# Reading an antibody interface with a YopX domain protein

The starting design was an antibody Fv, a pair of heavy-chain and light-chain variable domains, set against loops and neighbouring strands of a YopX protein domain-containing protein. Every structure and binding effect described here was predicted by computation, not measured.

Target: MEGFDFFDLAAKESREPETRELPRRILFRGKLKSGEWASGNLNVGSKGICIIRPGKNVVGKYGRVNPETVGQATGILDKRARDIFEGDILKIHHKTPLPVGLAVVKYDKKRSAFRAFPVDRPWYACQIAYPDEIVGNIYDDPDLLKQGEDTQK

Starting design: VH: QVQLVQSGAEVKKPGASVKVSCKASGYTFTGYYIHWVRQAPGQGLEWIGYINPKYGVAYYNQKFKNRVTMTRDTSTSTAYMELSRLRSEDTAVYYCARYVFYFGKLLYYFDIWGQGTTLTVSS VL: DIQMTQSPSSLSASVGDRVTITCKASQSVSYDGANLLNWYQQKPGKAPKLLIYAASKLQSGVPSRFSGSGSGTDFTLTISPVQAEDFATYYCQQVGGDPFTFGAGTKLELK

Computed backbone of the complex, before any changes:
């Protein structure tokens, strides 16, 4: 029985490995004309037209989206196991010396990474990490980008 | 009308502590951060730090981190700054200021200031 | 720390003059096209008053004779025409780095 690989026999059943096709989720979203969010594969045409197409095992809406609302999933889940996207607003966990607050998910070209940018100060960005929680996004919840109730003026 | 009213002048000896108050009126106190800035006689302005009064969480300029404590009382709409182990170079006017921000346009500024509290530290 | 260098440290002017005050940062305070620089006016014995934010945006209630310009490291406050109430000290402030820092001030005096 030397040289016989029991993993080859288990692989023949092929019911386990399919949940590990990619090292991380590669996913895009954008806002349809209806105002609803589409998520899936992104197609960008030569004239800048953005289309969200069905992705493997991705449930959601599809179609032509507003290019200004297009964002990539970071590959990180929030506290409630939801995909964190570019443009999401997070409630960030306090990290020394940072206070509890709101931050916007952006791609930081200088760092080549998605990072959380606090809304209340410009000089600090941090890693997106547990237990950060999605509380909105910059497109649906623009009032979260300002301080307090008095900012409505 | 929106205003910040600070406590009166203080005279202290080296090694003592001072606690300055800043009472807000005419707006929702917990809706805006309070920053603290000082100005030594004949000098410019120096930023000390801020407090988020909603959560009572503060952030300090590293220069002051081991000597400053910022607190607030939401029931009286009052922010406090305490500076310990006072030195003669801490002689200054201390201001509180209301902080305004808007992330989408990257706007960050002090729109309303308290009248200032004069601290004199002399042996 | 980001150092803010104002010039001149003082100047004299007459009512009706055009005055220019400069502010130079030791590193850029512009991000994504936004300029993280403010200007304040301070009269003797008074708290500072906001004039201009984001380098060029006029605060509510500030007269249009005040204007700001610049980007990156180099910023300018212009007062034209100078009025009697404008004799004061002017400070720039950067808010792009930790800690926030101010220029040393420019005193505008009546000639």
């Amino acid at each position: 029985m030397e040289g016989f690989d029991f993993f080859d026999l288990a692989a023949k059943e092929s019911r386990e490995p399919e949940t590990r096709e990619l090292p991380r989720r590669i996913l895009f979203r954008g806002k349809l004309k209806s105002g609803e969010w589409a998520s899936g594969n992104l197609n960008v045409g030569s004239k800048g037209i953005c289309i969200i197409r069905p992705g493997k095992n991705v449930v959601g809406k599809y179609g032509r989206v507003n290019p200004e609302t297009v964002g990539q999933a970071t590959g990180i889940l929030d506290k409630r196991a939801r995909d964190i996207f570019e443009g999401d607003i997070l409630k960030i966990h306090h990290k020394t010396p940072l206070p509890v607050g709101l931050a916007v998910v952006k791609y930081d070209k200088k760092r080549s990474a998605f990072r959380a940018f606090p809304v209340d100060r410009p000089w600090y960005a941090c890693q997106i990490a547990y237990p950060d929680e999605i509380v909105g996004n910059i497109y649906d919840d623009p009032d979260l980008l300002k301080q307090g109730e008095d900012t409505q003026k | 009308q929106v205003q910040l009213v600070q406590s009166g002048a203080e005279v202290k000896k080296p090694g003592a502590s001072v606690k300055v108050s800043c009472k807000a009126s005419g707006y929702t106190f917990t809706g805006y951060y309070i920053h603290w800035v000082r100005q030594a006689p004949g000098q410019g302005l120096e930023w000390i730090g801020y407090i988020n009064p909603k959560y009572g969480v503060a952030y300090y300029n590293q220069k002051f981190k081991n000597r400053v404590t910022m607190t607030r009382d939401t029931s009286t709409s009052t922010a406090y700054m305490e500076l310990s182990r006072l030195r003669s170079e801490d002689t200054a006017v201390y201001y509180c200021a209301r902080y305004v921000f808007y992330f989408g346009k990257l706007l960050y500024y002090f729109d309303i200031w308290g009248q200032g509290t004069t601290l004199t530290v002399s042996s | 720390d980001i150092q803010m260098t104002q010039s001149p440290s003082s100047l004299s002017a007459s009512v009706g003059d055009r005055v220019t005050i400069t502010c130079k940062a030791s590193q850029s305070v512009s991000y994504d096209g936004a300029n993280l620089l403010n200007w304040y006016q301070q009269k003797p014995g008074k708290a500072p008053k906001l004039l201009i934010y984001a380098a060029s945006k006029l605060q509510s209630g500030v007269p249009s004779r005040f204007s700001g310009s610049g980007s990156g490291t180099d910023f300018t406050l212009t007062i034209s025409p100078v009025q009697a109430e404008d004799f004061a000290t002017y400070y720039c402030q950067q808010v792009g780095g930790d800690p926030f820092t101010f220029g040393a001030g420019t005193k505008l005096e009546l000639k």

Residues are numbered sequentially along each chain, not by an antibody convention. The third heavy-chain binding loop, CDR-H3, sat centrally: heavy-chain F101 lay against target V119, D120, K146 and Q147, while heavy-chain F103 met a largely nonpolar patch including target V104, F117 and L145. Heavy-chain tyrosines formed hydrogen bonds with target D120 and R121, and the light chain reached target K106, P122 and W123.

Each trial altered the incumbent, meaning the best design so far, and was compared with it.

## 1. Light-chain position 31

The substitution was Y to F at light-chain position 31 in CDR-L1, where the tyrosine had no steady target contact. Predicted binding improved, and the variant became the incumbent.

The phenylalanine rested against target F117 and P122. Elsewhere, light-chain L36 reached target W123, and light-chain D98 gained a salt bridge to target R121. Removing the hydroxyl probably made the ring easier to settle among nonpolar neighbours.

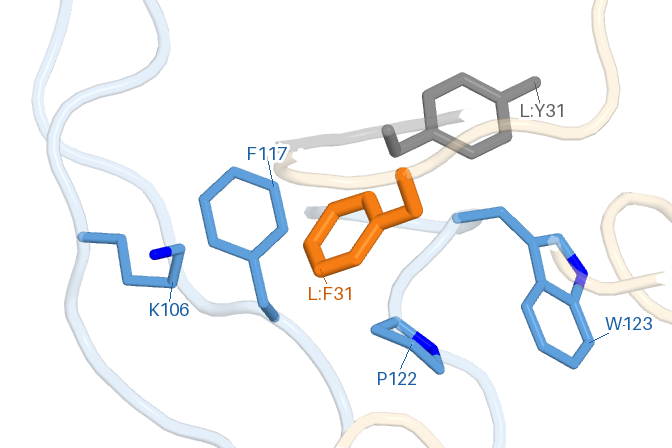
Y to F at light-chain position 31 near target F117 and P122, with the old side chain gray, the new one orange and target residues blue. These views use one predicted model apiece and draw its polar contacts as dashes; the text follows the consensus of the predictions, so the two can differ.

## 2. Heavy-chain positions 57 and 102

This trial combined V to A at heavy-chain position 57 with Y to N at heavy-chain position 102. The valine, in CDR-H2, had touched target P99, and the tyrosine target L145 and K146. The pair ranked better and was carried forward.

The alanine still met target P99, now joined by heavy-chain Y59, while the asparagine kept only target K146. Smaller side chains may have eased the fit, but neither substitution can be credited alone.

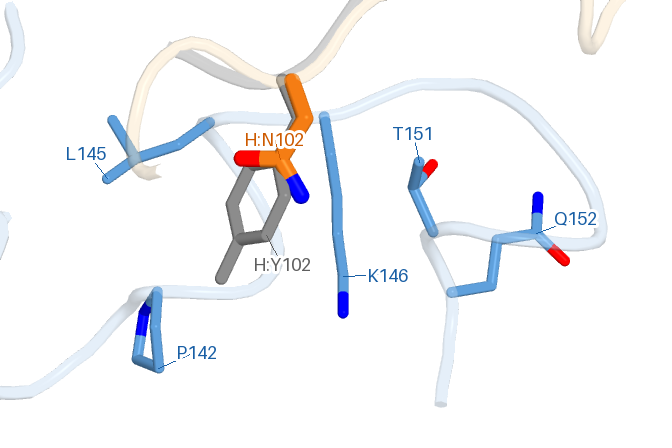
Y to N at heavy-chain position 102, with target L145 and K146.

## 3. Heavy-chain positions 26 and 102

G to P at heavy-chain position 26 in CDR-H1 accompanied N to T at heavy-chain position 102. The glycine had no lasting target contact, and the asparagine lay against target K146. Predicted binding was reduced, so the incumbent stayed.

The threonine retained target K146 and the proline found no steady partner, leaving the decline unexplained by contacts. Either residue might have constrained its loop unfavorably.

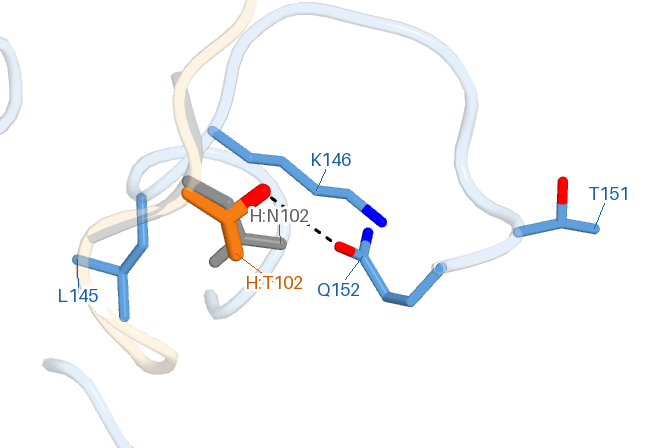
N to T at heavy-chain position 102, with target K146 and Q152.

## 4. Heavy-chain position 101

Next came F to N at heavy-chain position 101. The phenylalanine had contacted target V119, D120, K146 and Q147, sharing a backbone hydrogen bond with the last. The predicted effect was strongly negative, and the substitution was dropped.

The asparagine touched target D120 and hydrogen-bonded to Q147, but lost V119 and K146. The salt bridge between light-chain D98 and target R121 also disappeared. A small amide probably could not fill the space between these two target segments.

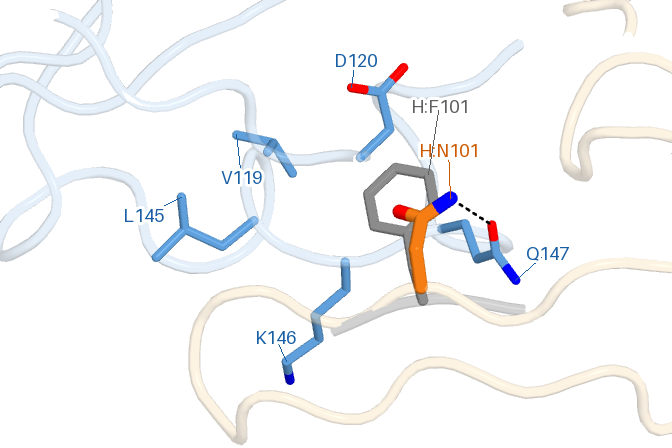
F to N at heavy-chain position 101, with target V119, D120, K146 and Q147.

## 5. Heavy-chain position 101 again

F to S at heavy-chain position 101 replaced the same ring between target V119 and K146. This variant ranked far worse than the incumbent and was set aside.

The serine preserved contact with target D120 and the backbone hydrogen bond to Q147, yet also lost V119 and K146. Together, the two replacements suggest that this site depended on nonpolar bulk, for which a hydrogen bond could not compensate.

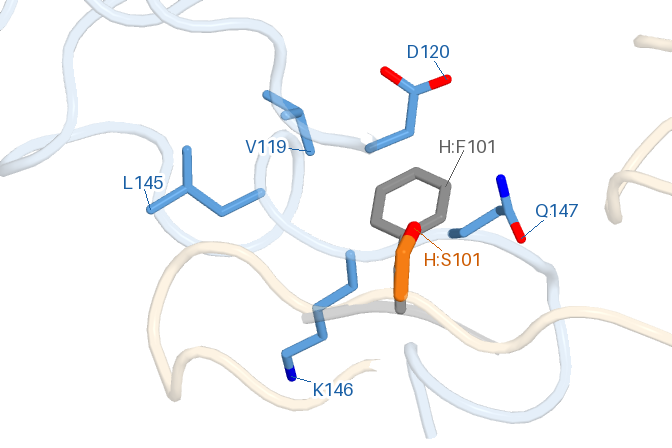
F to S at heavy-chain position 101, with target V119, D120, K146 and Q147.

## 6. Heavy-chain position 33

Y to G at heavy-chain position 33 removed a CDR-H1 side chain that hydrogen-bonded to target D120 and leaned against D120 and Q147. Predicted binding was essentially unchanged, and the incumbent kept its tyrosine.

The glycine backbone formed a hydrogen bond to target Q147, and heavy-chain Y50 gained contact with target D120. These adjustments may have offset the missing ring.

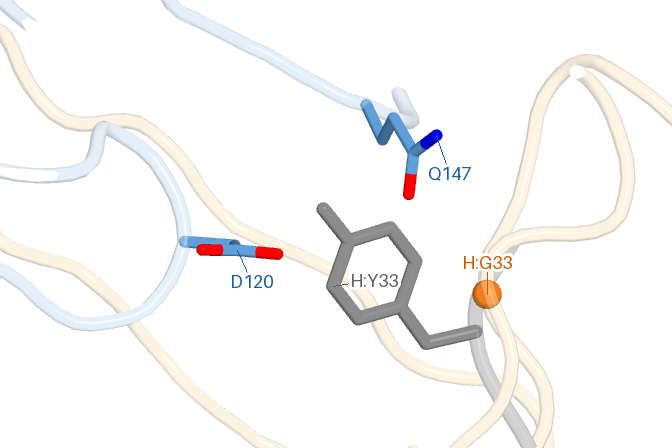
Y to G at heavy-chain position 33, with target D120 and Q147.

## 7. Light-chain position 32

D to Q at light-chain position 32 replaced the salt-bridge partner of target K106. The predicted effect was about neutral, so the aspartate remained.

The glutamine hydrogen-bonded to the same lysine. The charge pair apparently contributed little overall, as often happens where water competes for charged groups.

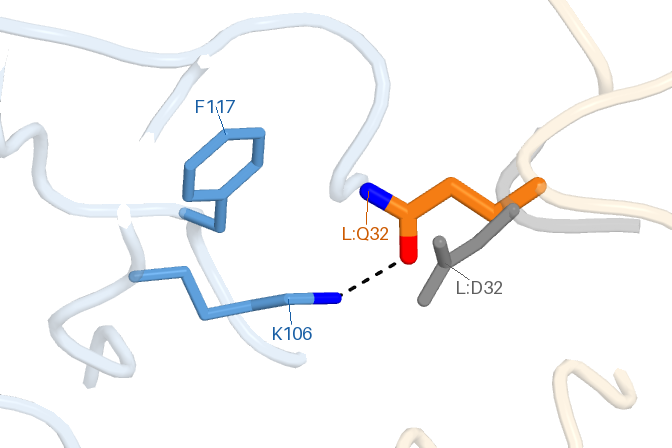
D to Q at light-chain position 32, with target K106 and F117.

## 8. Heavy-chain position 32

Y to W at heavy-chain position 32 enlarged a CDR-H1 ring resting on target G148. The variant ranked about level with the incumbent and was not adopted.

The tryptophan touched both target Q147 and G148, while light-chain D98 lost its polar links to target R121 and W123. Extra ring area seemed to offer no net benefit.

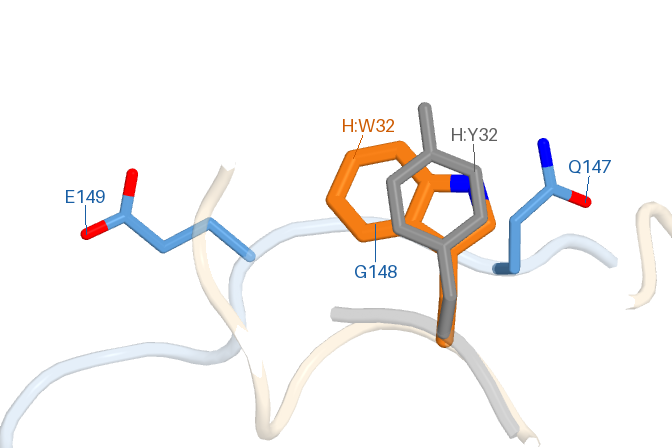
Y to W at heavy-chain position 32, with target Q147, G148 and E149.

## 9. Heavy-chain positions 32 and 33

Y to N at heavy-chain position 32 was paired with Y to S at heavy-chain position 33. The first tyrosine had met target G148, the second target D120 and Q147. Predicted binding stayed roughly unchanged, and the incumbent stood.

The asparagine contacted target Q147, which the serine only grazed. Other contacts shifted, with heavy-chain L106 reaching target P122. Tolerance of this double replacement suggests that neither ring was a main anchor.

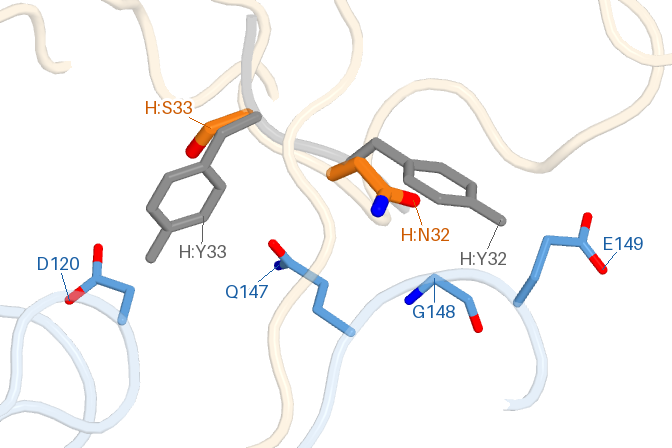
Y to N at heavy-chain position 32 and Y to S at heavy-chain position 33, with target D120, Q147 and G148.

## 10. Heavy-chain positions 32 and 103

Here Y to N at heavy-chain position 32 came with F to L at heavy-chain position 103. The tyrosine had touched target G148, while the phenylalanine sat among target V104, K106, F117, V119, P122 and L145. Predicted binding was greatly reduced, and neither substitution was kept.

The leucine maintained the backbone hydrogen bond to target L145 but lost K106 and F117, and the asparagine merely brushed target Q147 and G148. Because that asparagine was tolerated in trial 9, the leucine is the likelier cause, though it was not tested alone. It may have lacked the reach and flat face of the ring.

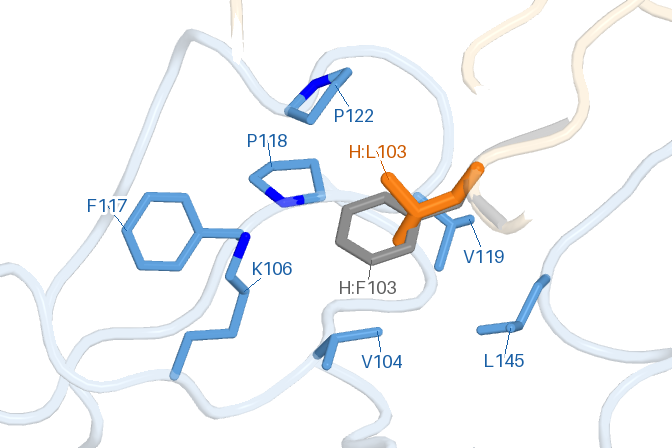
F to L at heavy-chain position 103, with target V104, K106, F117 and L145.

## 11. Heavy-chain position 32 again

Y to F at heavy-chain position 32 took the hydroxyl off the ring beside target G148. The ranking hardly moved, and the incumbent was retained.

The phenylalanine lay against target Q147 and G148, much as tryptophan had. This stretch of the target appeared to care little which side chain faced it.

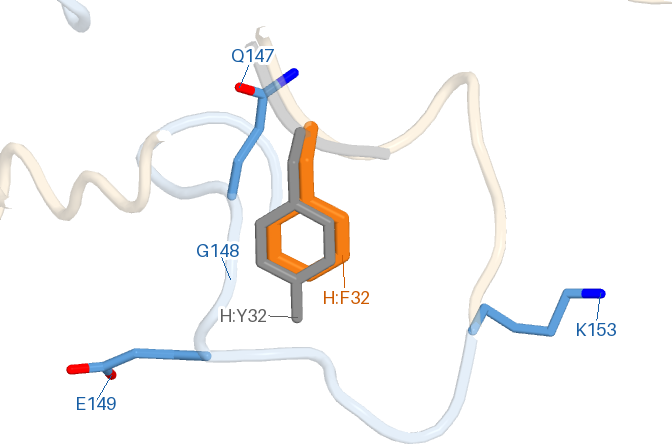
Y to F at heavy-chain position 32, with target Q147, G148 and E149.

## 12. Heavy-chain position 104

G to L at heavy-chain position 104 added a side chain where CDR-H3 had only skimmed target L145. The predicted effect was positive, making this variant the incumbent.

The leucine settled against target L145. Heavy-chain F103 also gained target P118, heavy-chain L106 reached target P122, and a hydrogen bond to target W123 from the light-chain V95 backbone replaced one from light-chain D98. Covering more nonpolar surface probably helped, and replacing a flexible glycine may have steadied the loop.

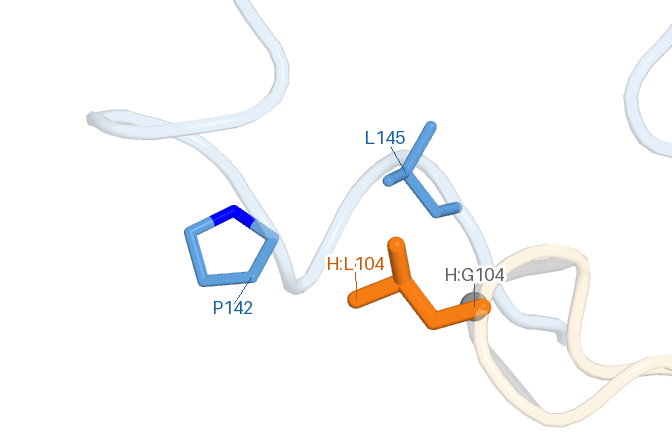
G to L at heavy-chain position 104, with target P142 and L145.

## 13. Heavy-chain position 50 and light-chain position 32

This trial joined Y to Q at heavy-chain position 50 in CDR-H2 with D to R at light-chain position 32. The tyrosine had touched and hydrogen-bonded to target R121, and the aspartate had paired with target K106. Predicted binding was about unchanged, and the pair was not carried forward.

The glutamine hydrogen-bonded to target D120 and R121, while the arginine put a positive charge near the positive target K106. Opposing effects may have cancelled, although trial 7 also suggested that charge mattered little there.

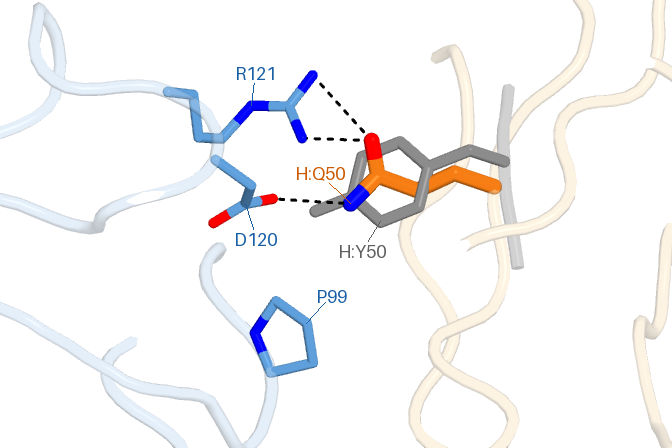
Y to Q at heavy-chain position 50, with target D120 and R121.

## 14. Heavy-chain positions 50 and 103

Y to A at heavy-chain position 50 was combined with F to Y at heavy-chain position 103. The old residues had engaged target R121 and the patch around target F117, respectively. The variant ranked worse, leaving the incumbent in place.

The alanine had no steady target contact, and the new tyrosine lost target K106, F117 and P118. An added hydroxyl may have fitted that patch poorly, but its effect cannot be separated from the lost hydrogen bond to target R121.

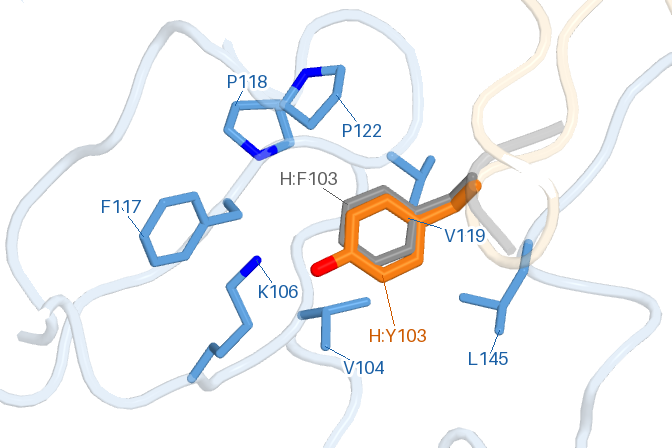
F to Y at heavy-chain position 103, with target K106, F117, P118 and L145.

## 15. Heavy-chain position 55

Y to H at heavy-chain position 55 changed a CDR-H2 ring lying against target K91 and V100. The predicted effect was negative, so the tyrosine stayed.

The histidine made no persistent target contact, and heavy-chain A57 lost target P99. Farther away, heavy-chain D111 came close to the similarly charged target D150. The smaller, more polar ring probably held this edge of the interface less well.

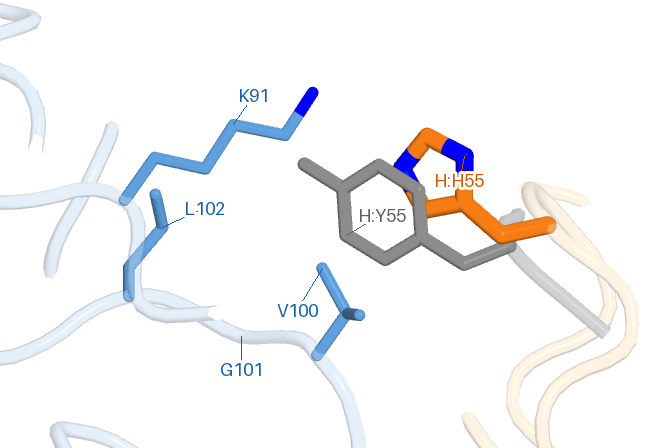
Y to H at heavy-chain position 55, with target K91 and V100.

## The best design and what the target wants

The trial 12 variant was the overall best and ranked far better than the start. It carried Y to F at light-chain position 31 and three heavy-chain substitutions: V to A at position 57, Y to N at position 102 and G to L at position 104.

Final design: VH: QVQLVQSGAEVKKPGASVKVSCKASGYTFTGYYIHWVRQAPGQGLEWIGYINPKYGAAYYNQKFKNRVTMTRDTSTSTAYMELSRLRSEDTAVYYCARYVFNFLKLLYYFDIWGQGTTLTVSS VL: DIQMTQSPSSLSASVGDRVTITCKASQSVSFDGANLLNWYQQKPGKAPKLLIYAASKLQSGVPSRFSGSGSGTDFTLTISPVQAEDFATYYCQQVGGDPFTFGAGTKLELK

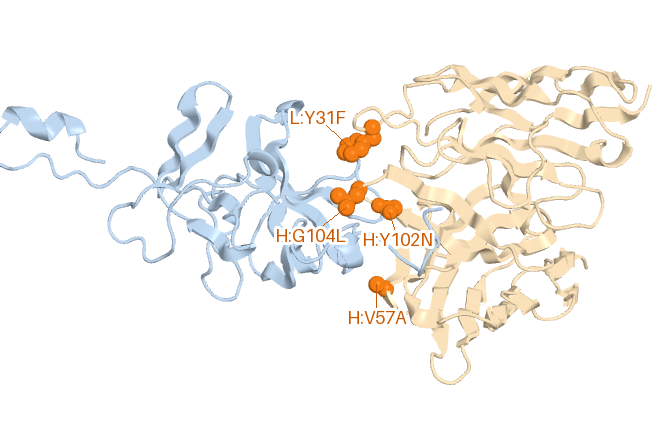
The whole final complex, with the target pale blue, the binder pale orange and side chains that differ from the start as orange spheres.

The predictions favored a nonpolar core built around CDR-H3. That meant phenylalanine at heavy-chain position 101 between target V119 and K146, phenylalanine at heavy-chain position 103 reaching target F117, and leucine at heavy-chain position 104 against target L145. Around this core, they favored phenylalanine at light-chain position 31 beside target F117 and P122, and tyrosine at heavy-chain position 55 beside target K91 and V100. The smaller heavy-chain A57 and N102 were favored as a pair.

Heavy-chain positions 32 and 33 and light-chain position 32 allowed varied side chains, and a hydrogen-bonding residue at heavy-chain position 50 seemed worth keeping near target R121. The clearest thing to avoid for predicted binding was a small polar residue at heavy-chain position 101. Histidine at heavy-chain position 55 was also disfavored, as were, on evidence from paired substitutions only, heavy-chain P26 with T102 and either leucine or tyrosine at heavy-chain position 103.